# Designing a Nanobody Against a DUF2344 Domain

An arginine on one strand of the target faced a crowded stretch of the starting nanobody's third binding loop, CDR3. It belonged to an arginine-rich site on a DUF2344 domain-containing protein from unclassified Planctomycetaceae. Every structure and effect described here was predicted, and none was measured.

Target: MNPRPDQHCRIRIRFAKNESLRFLGHRDLIRSMERIFRRAGLKLVMSEGFHPRPRMRFSEPLSFGQVGLNEVMDLVVIAIDDPAQLKERLNQKSLCGLEFKHIEILKDGDEKLKARSFCYEVVIPSDLRDRVAVKIDRFLAEKNYFVERARREQTIDIRPLVLNLRLEGCQLQMQLQATQDAGVRPKDILELLDLSIESRRGSVLTRTAVQL

Starting nanobody: EVQLVESGGGLVQPGGSLRLSCAASGFTIDDSTMAWFRQAPGKEREGVSGILPGDGDTYYADSVKGRFTISSDNAKNTVYLQMNSLRPEDTAVYYCARDNRWWIDSLKESDFDYWGKGTLVTVSS

In silico complex, binder last:
């Protein structure tokens, strides 16, 4: 592969992976993205070596079954002129359930893609609202909250990793710090609030933001 | 929840062999670029080898090409580094690392977000 170095352009793409695609695996998403990019006329910068690949980088993949409303990836292309027009073309070539929301042209020296926190939402049944509100208040009043990780045989303090936790109406909202080691998961929050899959009655956990 | 655990380090004579393992949990290695880095005493951490386990694409630093082989067992969510014809200059702490990129043609430390604790390899007589 022999791209013209002066014409490389790094773009940051925000996208939603909606309900109809929440069970599409990450590798299949990558393959779908590549096909969509080519159908939209993008000139992809390819890696060197025997098996060239498009230079795509993602934030942490969504867990199986989750919806993501503002996911993020970086892509290296040869020259684009109008991010808004590119967004429109990508959506015209996309799949049902995959929506491109924003495209930003990155400047030389802009930091690589690294998430600092993740925001999630889930609707809870109205009859659990008051109980959950009390549990939230108790949790936020603690300095520490330890959970066990059976696979790691260790105890993790998740309290400082929960940057925000609140109930707005029947919508549970959480902001969780991204970590390189063992960290907090939305499952940990749901468990401490006694919100099993059954008690939530089919509500879907939604990642609403990946904050950089 | 993401964890990388290296094993297989030890003391070996020049010309010998070792096989390092990196057991991953909290993610599927098929979805990532996986790499081995090493850091000798007093030196910066440097890339050794990388693999894209979903494709099998590999990368080797010039200093180890032909002597080291990276591979993966995706069913076990594990990456391996077979190190043959070891030299004293291969002495280092070897780290397993992960990045969510979909290519492998260079290894820059700053590109990798998740790191293991490392396993020591000593090559001496």
């Amino acid at each position: 592969m022999n791209p013209r170095p002066d014409q490389h352009c790094r773009i940051r793409i925000r996208f939603a992976k909606n309900e109809s695609l929440r069970f599409l695996g990450h590798r299949d998403l990558i393959r779908s993205m590549e096909r969509i990019f080519r159908r939209a006329g993008l000139k992809l910068v390819m890696s060197e070596g025997f098996h060239p690949r498009p230079r795509m980088r993602f934030s942490e993949p969504l867990s199986f079954g989750q919806v993501g409303l503002n996911e993020v990836m970086d892509l290296v292309v040869i020259a684009i002129d109008d991010p808004a027009q590119l967004k429109e073309r990508l959506n015209q070539k996309s799949l049902c359930g995959l929506e491109f929301k924003h495209i930003e042209i990155l400047k030389d020296g802009d930091e690589k893609l690294k998430a600092r926190s993740f925001c999630y939402e889930v609707v809870i049944p109205s009859d659990l609202r008051d109980r959950v509100a009390v549990k939230i208040d108790r949790f936020l009043a603690e300095k520490n909250y330890f959970v066990e990780r059976a696979r790691r045989e260790q105890t993790i303090d998740i309290r400082p990793l929960v940057l925000n936790l609140r109930l707005e109406g029947c919508q549970l909202q959480m902001q969780l710090q991204a970590t390189q080691d063992a960290g907090v998961r939305p499952k940990d929050i749901l468990e401490l609030l006694d919100l099993s899959i059954e008690s939530r009655r089919g509500s879907v956990l939604t990642r609403t933001a990946v904050q950089l | 929840e993401v964890q990388l655990v290296e094993s297989g380090g030890g003391l070996v004579q020049p010309g010998g062999s070792l096989r390092l393992s990196c057991a991953a949990s909290g993610f599927t290695i098929d979805d990532s670029t996986m790499a081995w880095f090493r850091q000798a005493p007093g030196k910066e951490r440097e890339g050794v080898s990388g693999i894209l386990p979903g494709d099998g694409d590999t990368y080797y630093a010039d200093s180890v090409k032909g002597r080291f082989t990276i591979s993966s067992d995706n069913a076990k969510n594990t990456v391996y580094l077979q190190m043959n014809s070891l030299r004293p200059e291969d002495t280092a702490v070897y780290y397993c690392a992960r990045d969510n990129r979909w290519w492998i043609d260079s290894l820059k430390e700053s590109d990798f977000d998740y790191w293991g604790k490392g396993t020591l390899v000593t090559v001496s007589s």

Numbering runs sequentially along each chain, without an antibody scheme. All edits were to the binder, and the starting nanobody was the first lead.

## 1. Leu52Glu

Leu52, in CDR2, had no steady target contact. Leu52Glu was predicted to weaken binding greatly and was dropped. No reliable pose emerged, and the contacts offered no explanation.

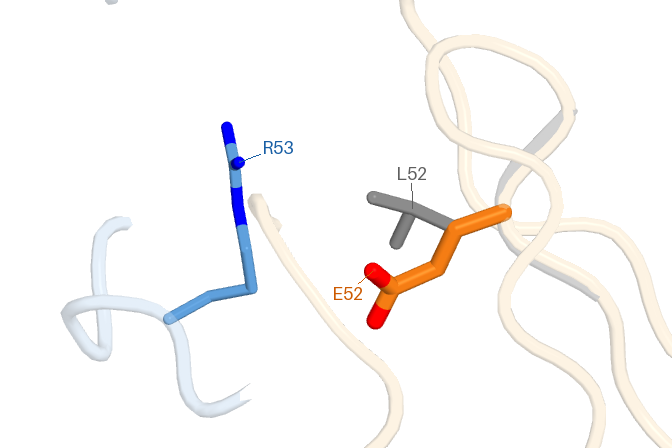
Leu52Glu laid onto the earlier pose near target Arg53, with the old side chain gray, the new orange and the target blue. Throughout, dashed lines are the polar contacts of just the one model drawn; some don't hold up in repeat predictions, and the text doesn't count them.

## 2. Trp102Asn, Trp103Tyr

In CDR3, Trp102 lay against target Arg27, Ile30 and Arg53 and paired backbones with Met56. Trp103 covered target Ser47, Arg55, Met56 and Arg57. With both edits, the target was expected to be held more tightly, and this became the current lead.

Asn102 kept the pairing and added hydrogen bonds to the target backbone at Pro54 and Met56, while Tyr103 rested on Ser47 and Arg55. An amide may suit that exposed backbone, though neither edit was tested alone.

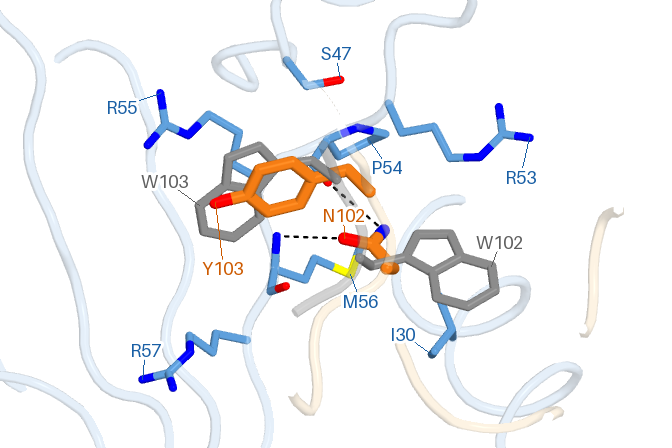
Trp102Asn and Trp103Tyr beside target Ile30, Ser47 and Arg53 through Arg57.

## 3. Asp31Asn, Asn102Leu

Asp31, in CDR1, touched target His26, and Asn102 bonded to the target backbone. The pair seemed to hurt predicted binding badly and was discarded. The complex could not be modelled confidently. Leucine's side chain cannot hydrogen-bond, a plausible cause, but Asp31Asn also removed a charge.

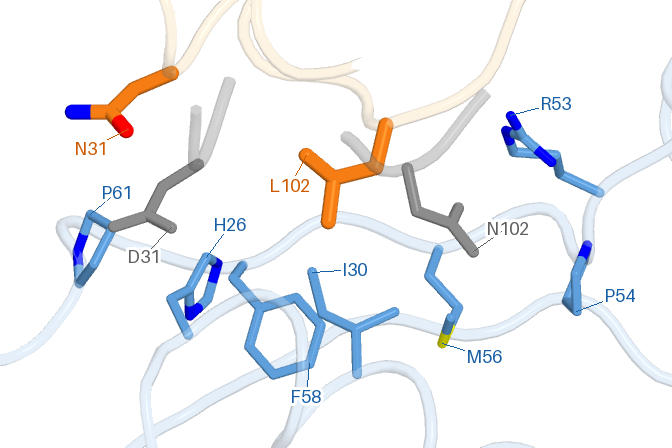
Asn102Leu and Asp31Asn near target His26, Pro54 and Met56.

## 4. Gly54Glu, Arg101Tyr

The backbone of CDR2's Gly54 hydrogen-bonded to target Arg27, and CDR3's Arg101 leaned on target Arg57. Against the current lead, this variant's computed hold was far looser, so the lead stayed. Without a trustworthy pose, neither edit could be singled out.

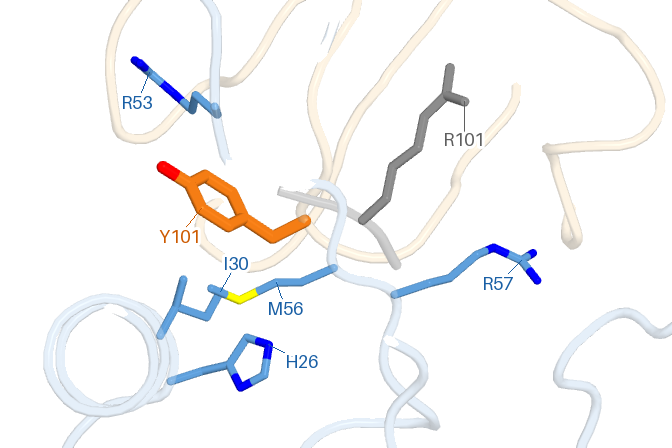
Arg101Tyr laid onto the earlier pose near target Met56 and Arg57.

## 5. Asp55Leu, Tyr103Phe

Asp55, in CDR2, formed salt bridges with target Arg31 and Arg53, while Tyr103 lay on Ser47 and Arg55. The predicted verdict was neutral, and neither edit was kept. Leu55 settled against Arg53 and Phe103 retained the ring's contacts, suggesting that the charge and hydroxyl were dispensable here.

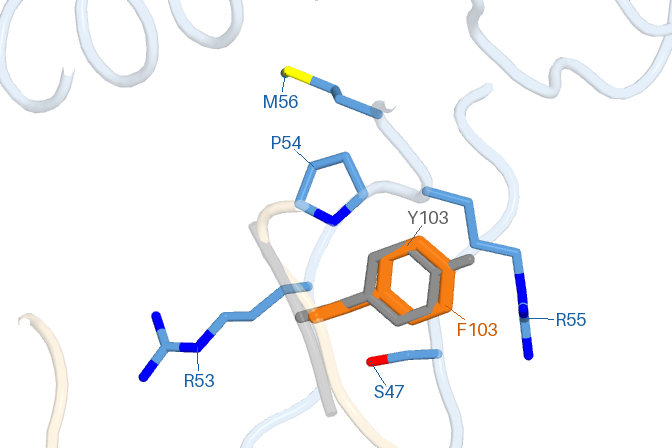
Tyr103Phe beside target Ser47 and Arg55.

## 6. Tyr114Gln

Tyr114, ending CDR3, touched target Thr179 and Gln180 and hydrogen-bonded to the Thr179 backbone. Tyr114Gln left predicted binding about as it was and was not adopted. Glutamine preserved that bond and the Gln180 contact, so the ring probably contributed little.

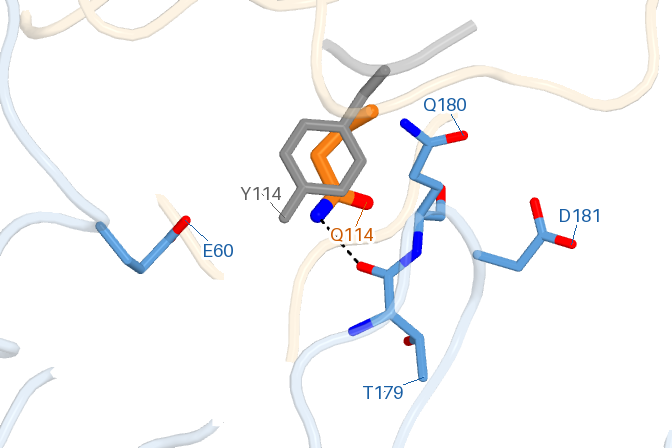
Tyr114Gln beside target Thr179 and Gln180.

## 7. Asp55Asn, Asp105Thr

Asp55 bridged to target Arg31 and Arg53. CDR3's Asp105 touched target Ser47 and Glu48, bonding to the latter's backbone. With these edits, the target was expected to be held far more weakly, and they were dropped. No dependable pose remained. Design 5 had tolerated an uncharged position 55, so suspicion fell on Thr105 or the combined loss of negative charge.

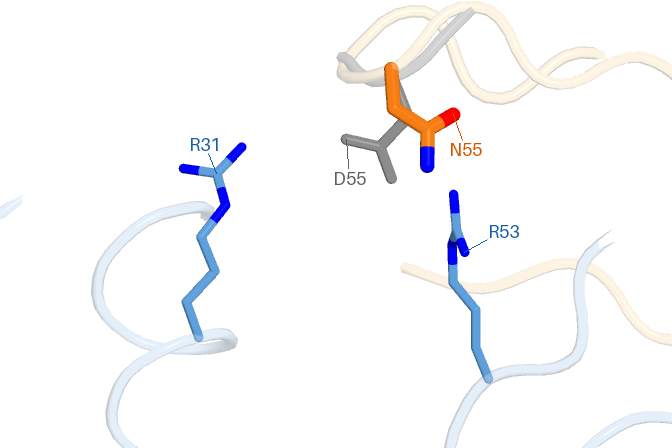
Asp55Asn laid onto the earlier pose near target Arg31 and Arg53.

## 8. Asp31Asn, Arg101Ser, Ile104Pro

Asp31 touched target His26, Arg101 touched Arg57, and CDR3's Ile104 grazed Gly49. The trio appeared to damage predicted binding severely and was discarded. The pose was uncertain. Proline might have distorted the loop, although Asp31Asn had also featured in design 3.

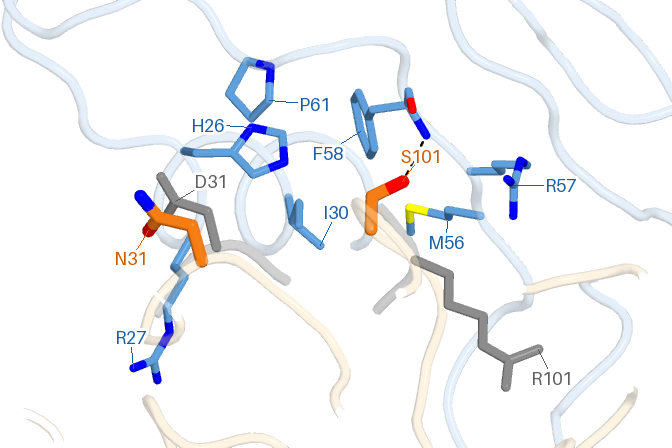
Arg101Ser and Asp31Asn near target His26, Arg27 and Arg57.

## 9. Arg101Asn

Arg101 pressed against target Arg57, pairing like charges. The variant's modelled hold was firmer, making it the current lead. Asn101 still touched Arg57, and binder Leu52 now reached target Arg53. Relief of repulsion was the likely reason, though designs 4 and 8 showed that removing this charge guaranteed nothing amid other edits.

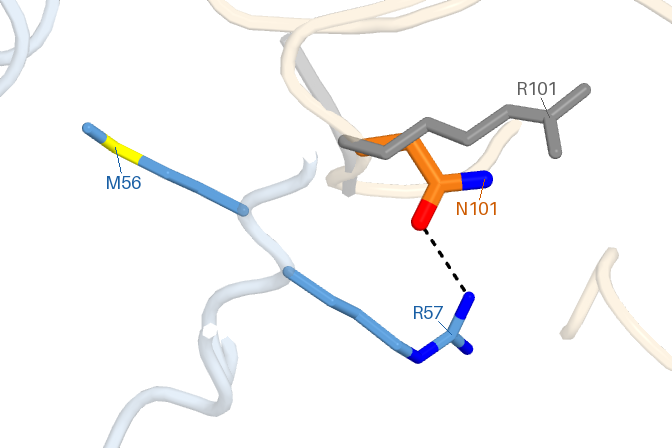
Arg101Asn beside target Met56 and Arg57.

## 10. Asp99Gly, Asn100Leu, Ser110Glu, Tyr114Asp

Within CDR3, Asp99 formed a salt bridge with target Arg57, and Asn100 paired backbones with Phe58. Ser110's backbone bonded to target Lys112, and Tyr114 touched Gln180. The computed verdict was favorable, and all four edits entered the current lead.

Gly99 lost contact and Asp114 only brushed Gln180, while Leu100 and Glu110 kept their backbone bonds. Extra negative charge may have suited this basic surface, but the contacts did not explain the gain.

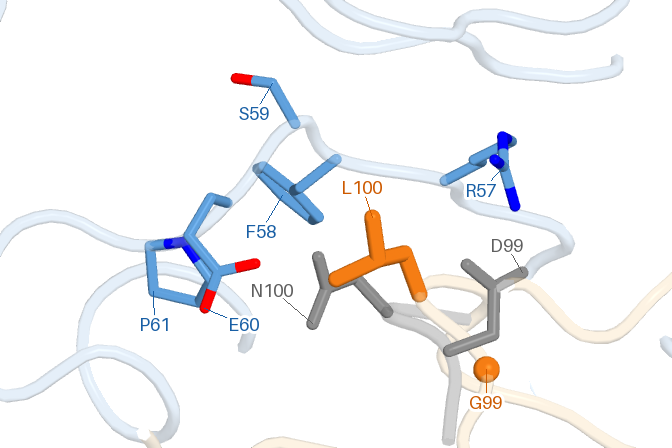
Asn100Leu and Asp99Gly beside target Arg57 through Pro61.

## 11. Asp55Leu, Leu100Ile, Tyr103Phe

Asp55 now bridged to target Arg27 and Arg53, Leu100 paired with Phe58, and Tyr103 lay on Ser47 and Arg55. These edits were predicted to weaken binding sharply and were rejected.

Leu55 and Phe103 stayed in contact, and Ile100 packed along target Phe58 through Pro61, but binder Asn101 and Asp113 lost their bonds to Arg57. Since the other two edits had been neutral on an earlier lead, isoleucine's branching close to the backbone was the main suspect.

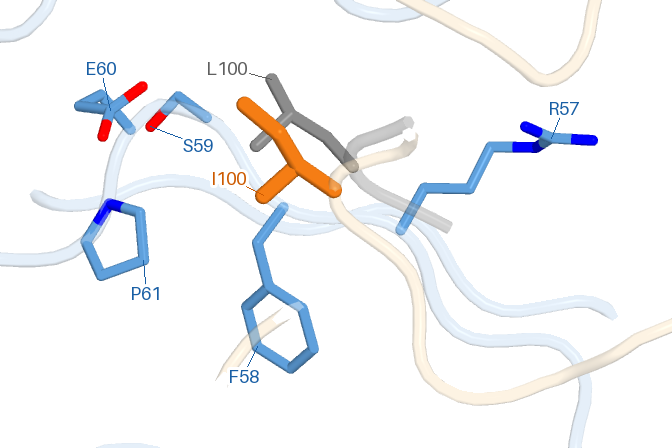
Leu100Ile beside target Arg57 through Pro61.

## 12. Tyr103Asp

Tyr103 rested on target Ser47 and Arg55. With aspartate there, the target was expected to be held much more weakly, so tyrosine stayed. Asp103 touched Ser47 and Arg53 but left Arg55, and binder Asn101 lost its hydrogen bond to Arg57. A ring lying against arginine apparently mattered more here than an opposite charge.

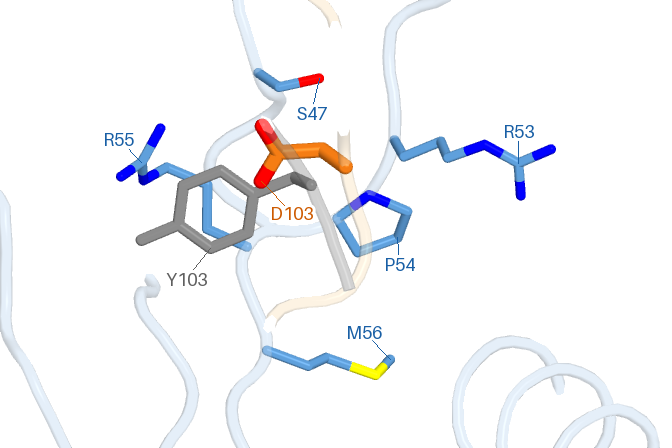
Tyr103Asp near target Ser47, Arg53 and Arg55.

## 13. Gly54Trp, Asn101Arg

Gly54's backbone bonded to target Arg27, and Asn101 hydrogen-bonded to Arg57. The pair seemed to hurt predicted binding and was dropped. Trp54 lay on Arg27 and Arg53 without that backbone bond, while Arg101 only skimmed Met56 and Arg57. Restored repulsion would fit design 9, though tryptophan may have contributed.

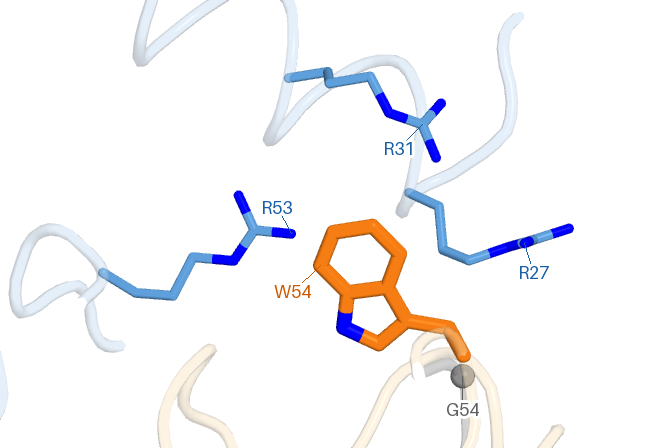
Gly54Trp beside target Arg27, Arg31 and Arg53.

## 14. Asn101Asp, Asn102Asp, Asp105Glu, Asp111Glu

Asn101 bonded to target Arg57, and Asn102 to the Pro54 and Met56 backbone. Asp105 bridged to target Arg55, while CDR3's Asp111 grazed Lys112. The computed hold was neither firmer nor looser, and the lead stood.

Asp101 formed salt bridges with target Arg57 and Lys112, and Asp102 with Arg27 and Arg53. Glu105 kept its bridge but sat near target Glu48, and Glu111 remained marginal. That repulsion and the lost side-chain bonds from position 102 to the target backbone may have offset the gains.

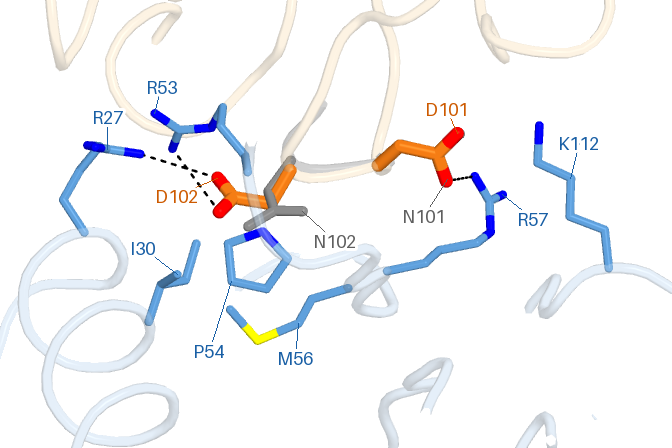
Asn102Asp and Asn101Asp near target Arg27, Arg53, Arg57 and Lys112.

## 15. Thr33Val, Leu52Glu, Asp113Ser

CDR1's Thr33 had no steady contact, Leu52 touched target Arg53, and CDR3's Asp113 bridged to Arg57 and Lys112. The predicted verdict was favorable, and this became the current lead.

The pose shifted: Glu52 formed a salt bridge with Arg53 as binder Asp55 lost its own, Ser113 met target Glu60, and Val33 stayed clear. No edit could be credited alone, but the contrast with design 1 suggested that Glu52's effect depended on its surroundings.

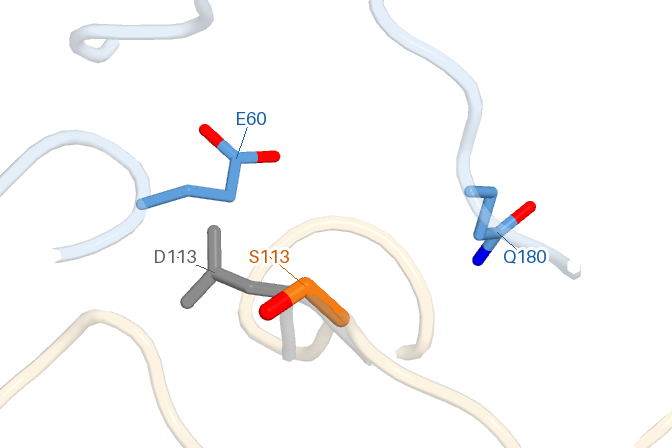
Asp113Ser near target Glu60 and Gln180, with the old binder laid onto the new pose.

## 16. Asn102Ile

Asn102 hydrogen-bonded to the target backbone at Pro54 and Met56. Asn102Ile was predicted to weaken binding greatly and was rejected. No credible pose was found. Isoleucine probably left those backbone groups unsatisfied, although the starting tryptophan had supported a pose, so shape likely mattered too.

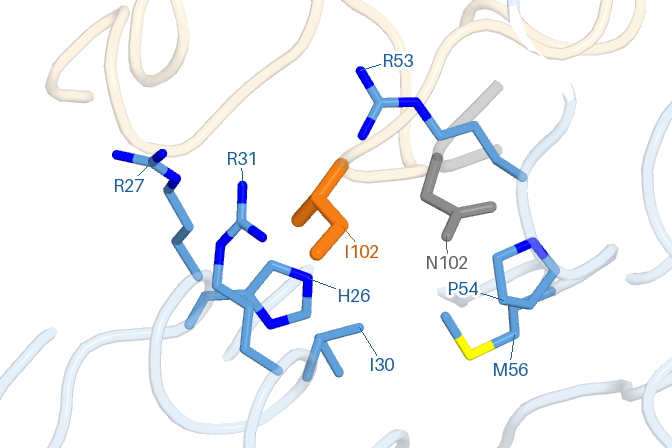
Asn102Ile near target Ile30, Pro54 and Met56.

## 17. Asp31Tyr, Asn102Tyr, Ser113Asp

Asp31 touched target His26 and Arg27, Asn102 held the Pro54 and Met56 backbone, and Ser113 touched Glu60. With these edits, the target was expected to be held far more weakly, and the lead remained. The pose became unreliable. Earlier leads had carried Asp113, making the tyrosines likelier causes.

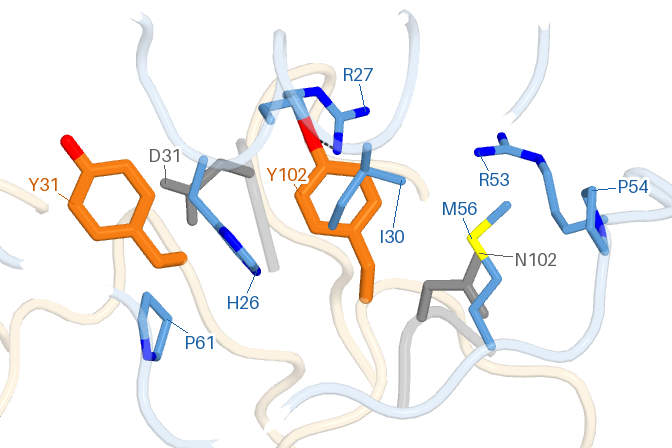
Asn102Tyr and Asp31Tyr near target His26, Arg27 and Met56.

## What the target favors

Design 15 was the best overall, with a confidently modelled interface and far better predicted binding than the start.

Final nanobody: EVQLVESGGGLVQPGGSLRLSCAASGFTIDDSVMAWFRQAPGKEREGVSGIEPGDGDTYYADSVKGRFTISSDNAKNTVYLQMNSLRPEDTAVYYCARGLNNYIDSLKEEDFSDWGKGTLVTVSS

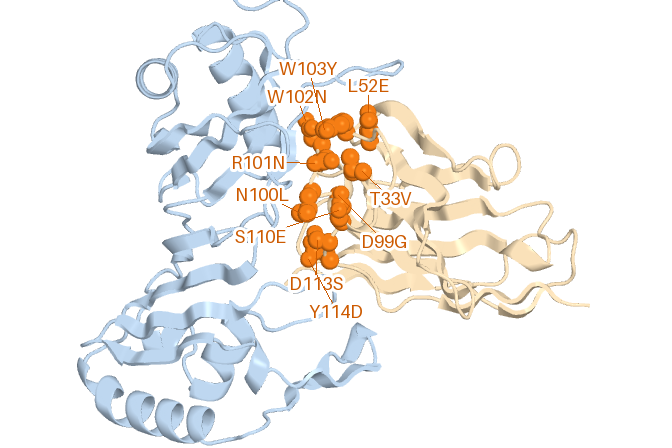
The final complex, with the target pale blue, the binder pale orange and changed side chains as orange spheres.

The predictions favored a CDR3 that paired backbones with the target's Met56 to Phe58 strand through binder positions 100 and 102. They favored leucine at 100, a small polar residue at 101 facing target Arg57, asparagine at 102, and an aromatic ring at 103 against target Ser47 and Arg55. Aspartates at 101 and 102 were tolerated in combination, without gain.

Around this core, acidic binder residues met basic target ones: Asp30 with Arg27, Glu52 with Arg53, and Glu110 and Asp111 with Lys112. Extra salt bridges did not reliably help, and binder position 114 was permissive.

The predictions argued against arginine at 101, isoleucine at 102 and aspartate at 103. They also disfavored isoleucine at 100, leucine or tyrosine at 102, and replacing binder Asp31 or Gly54, though those changes were only tested alongside others.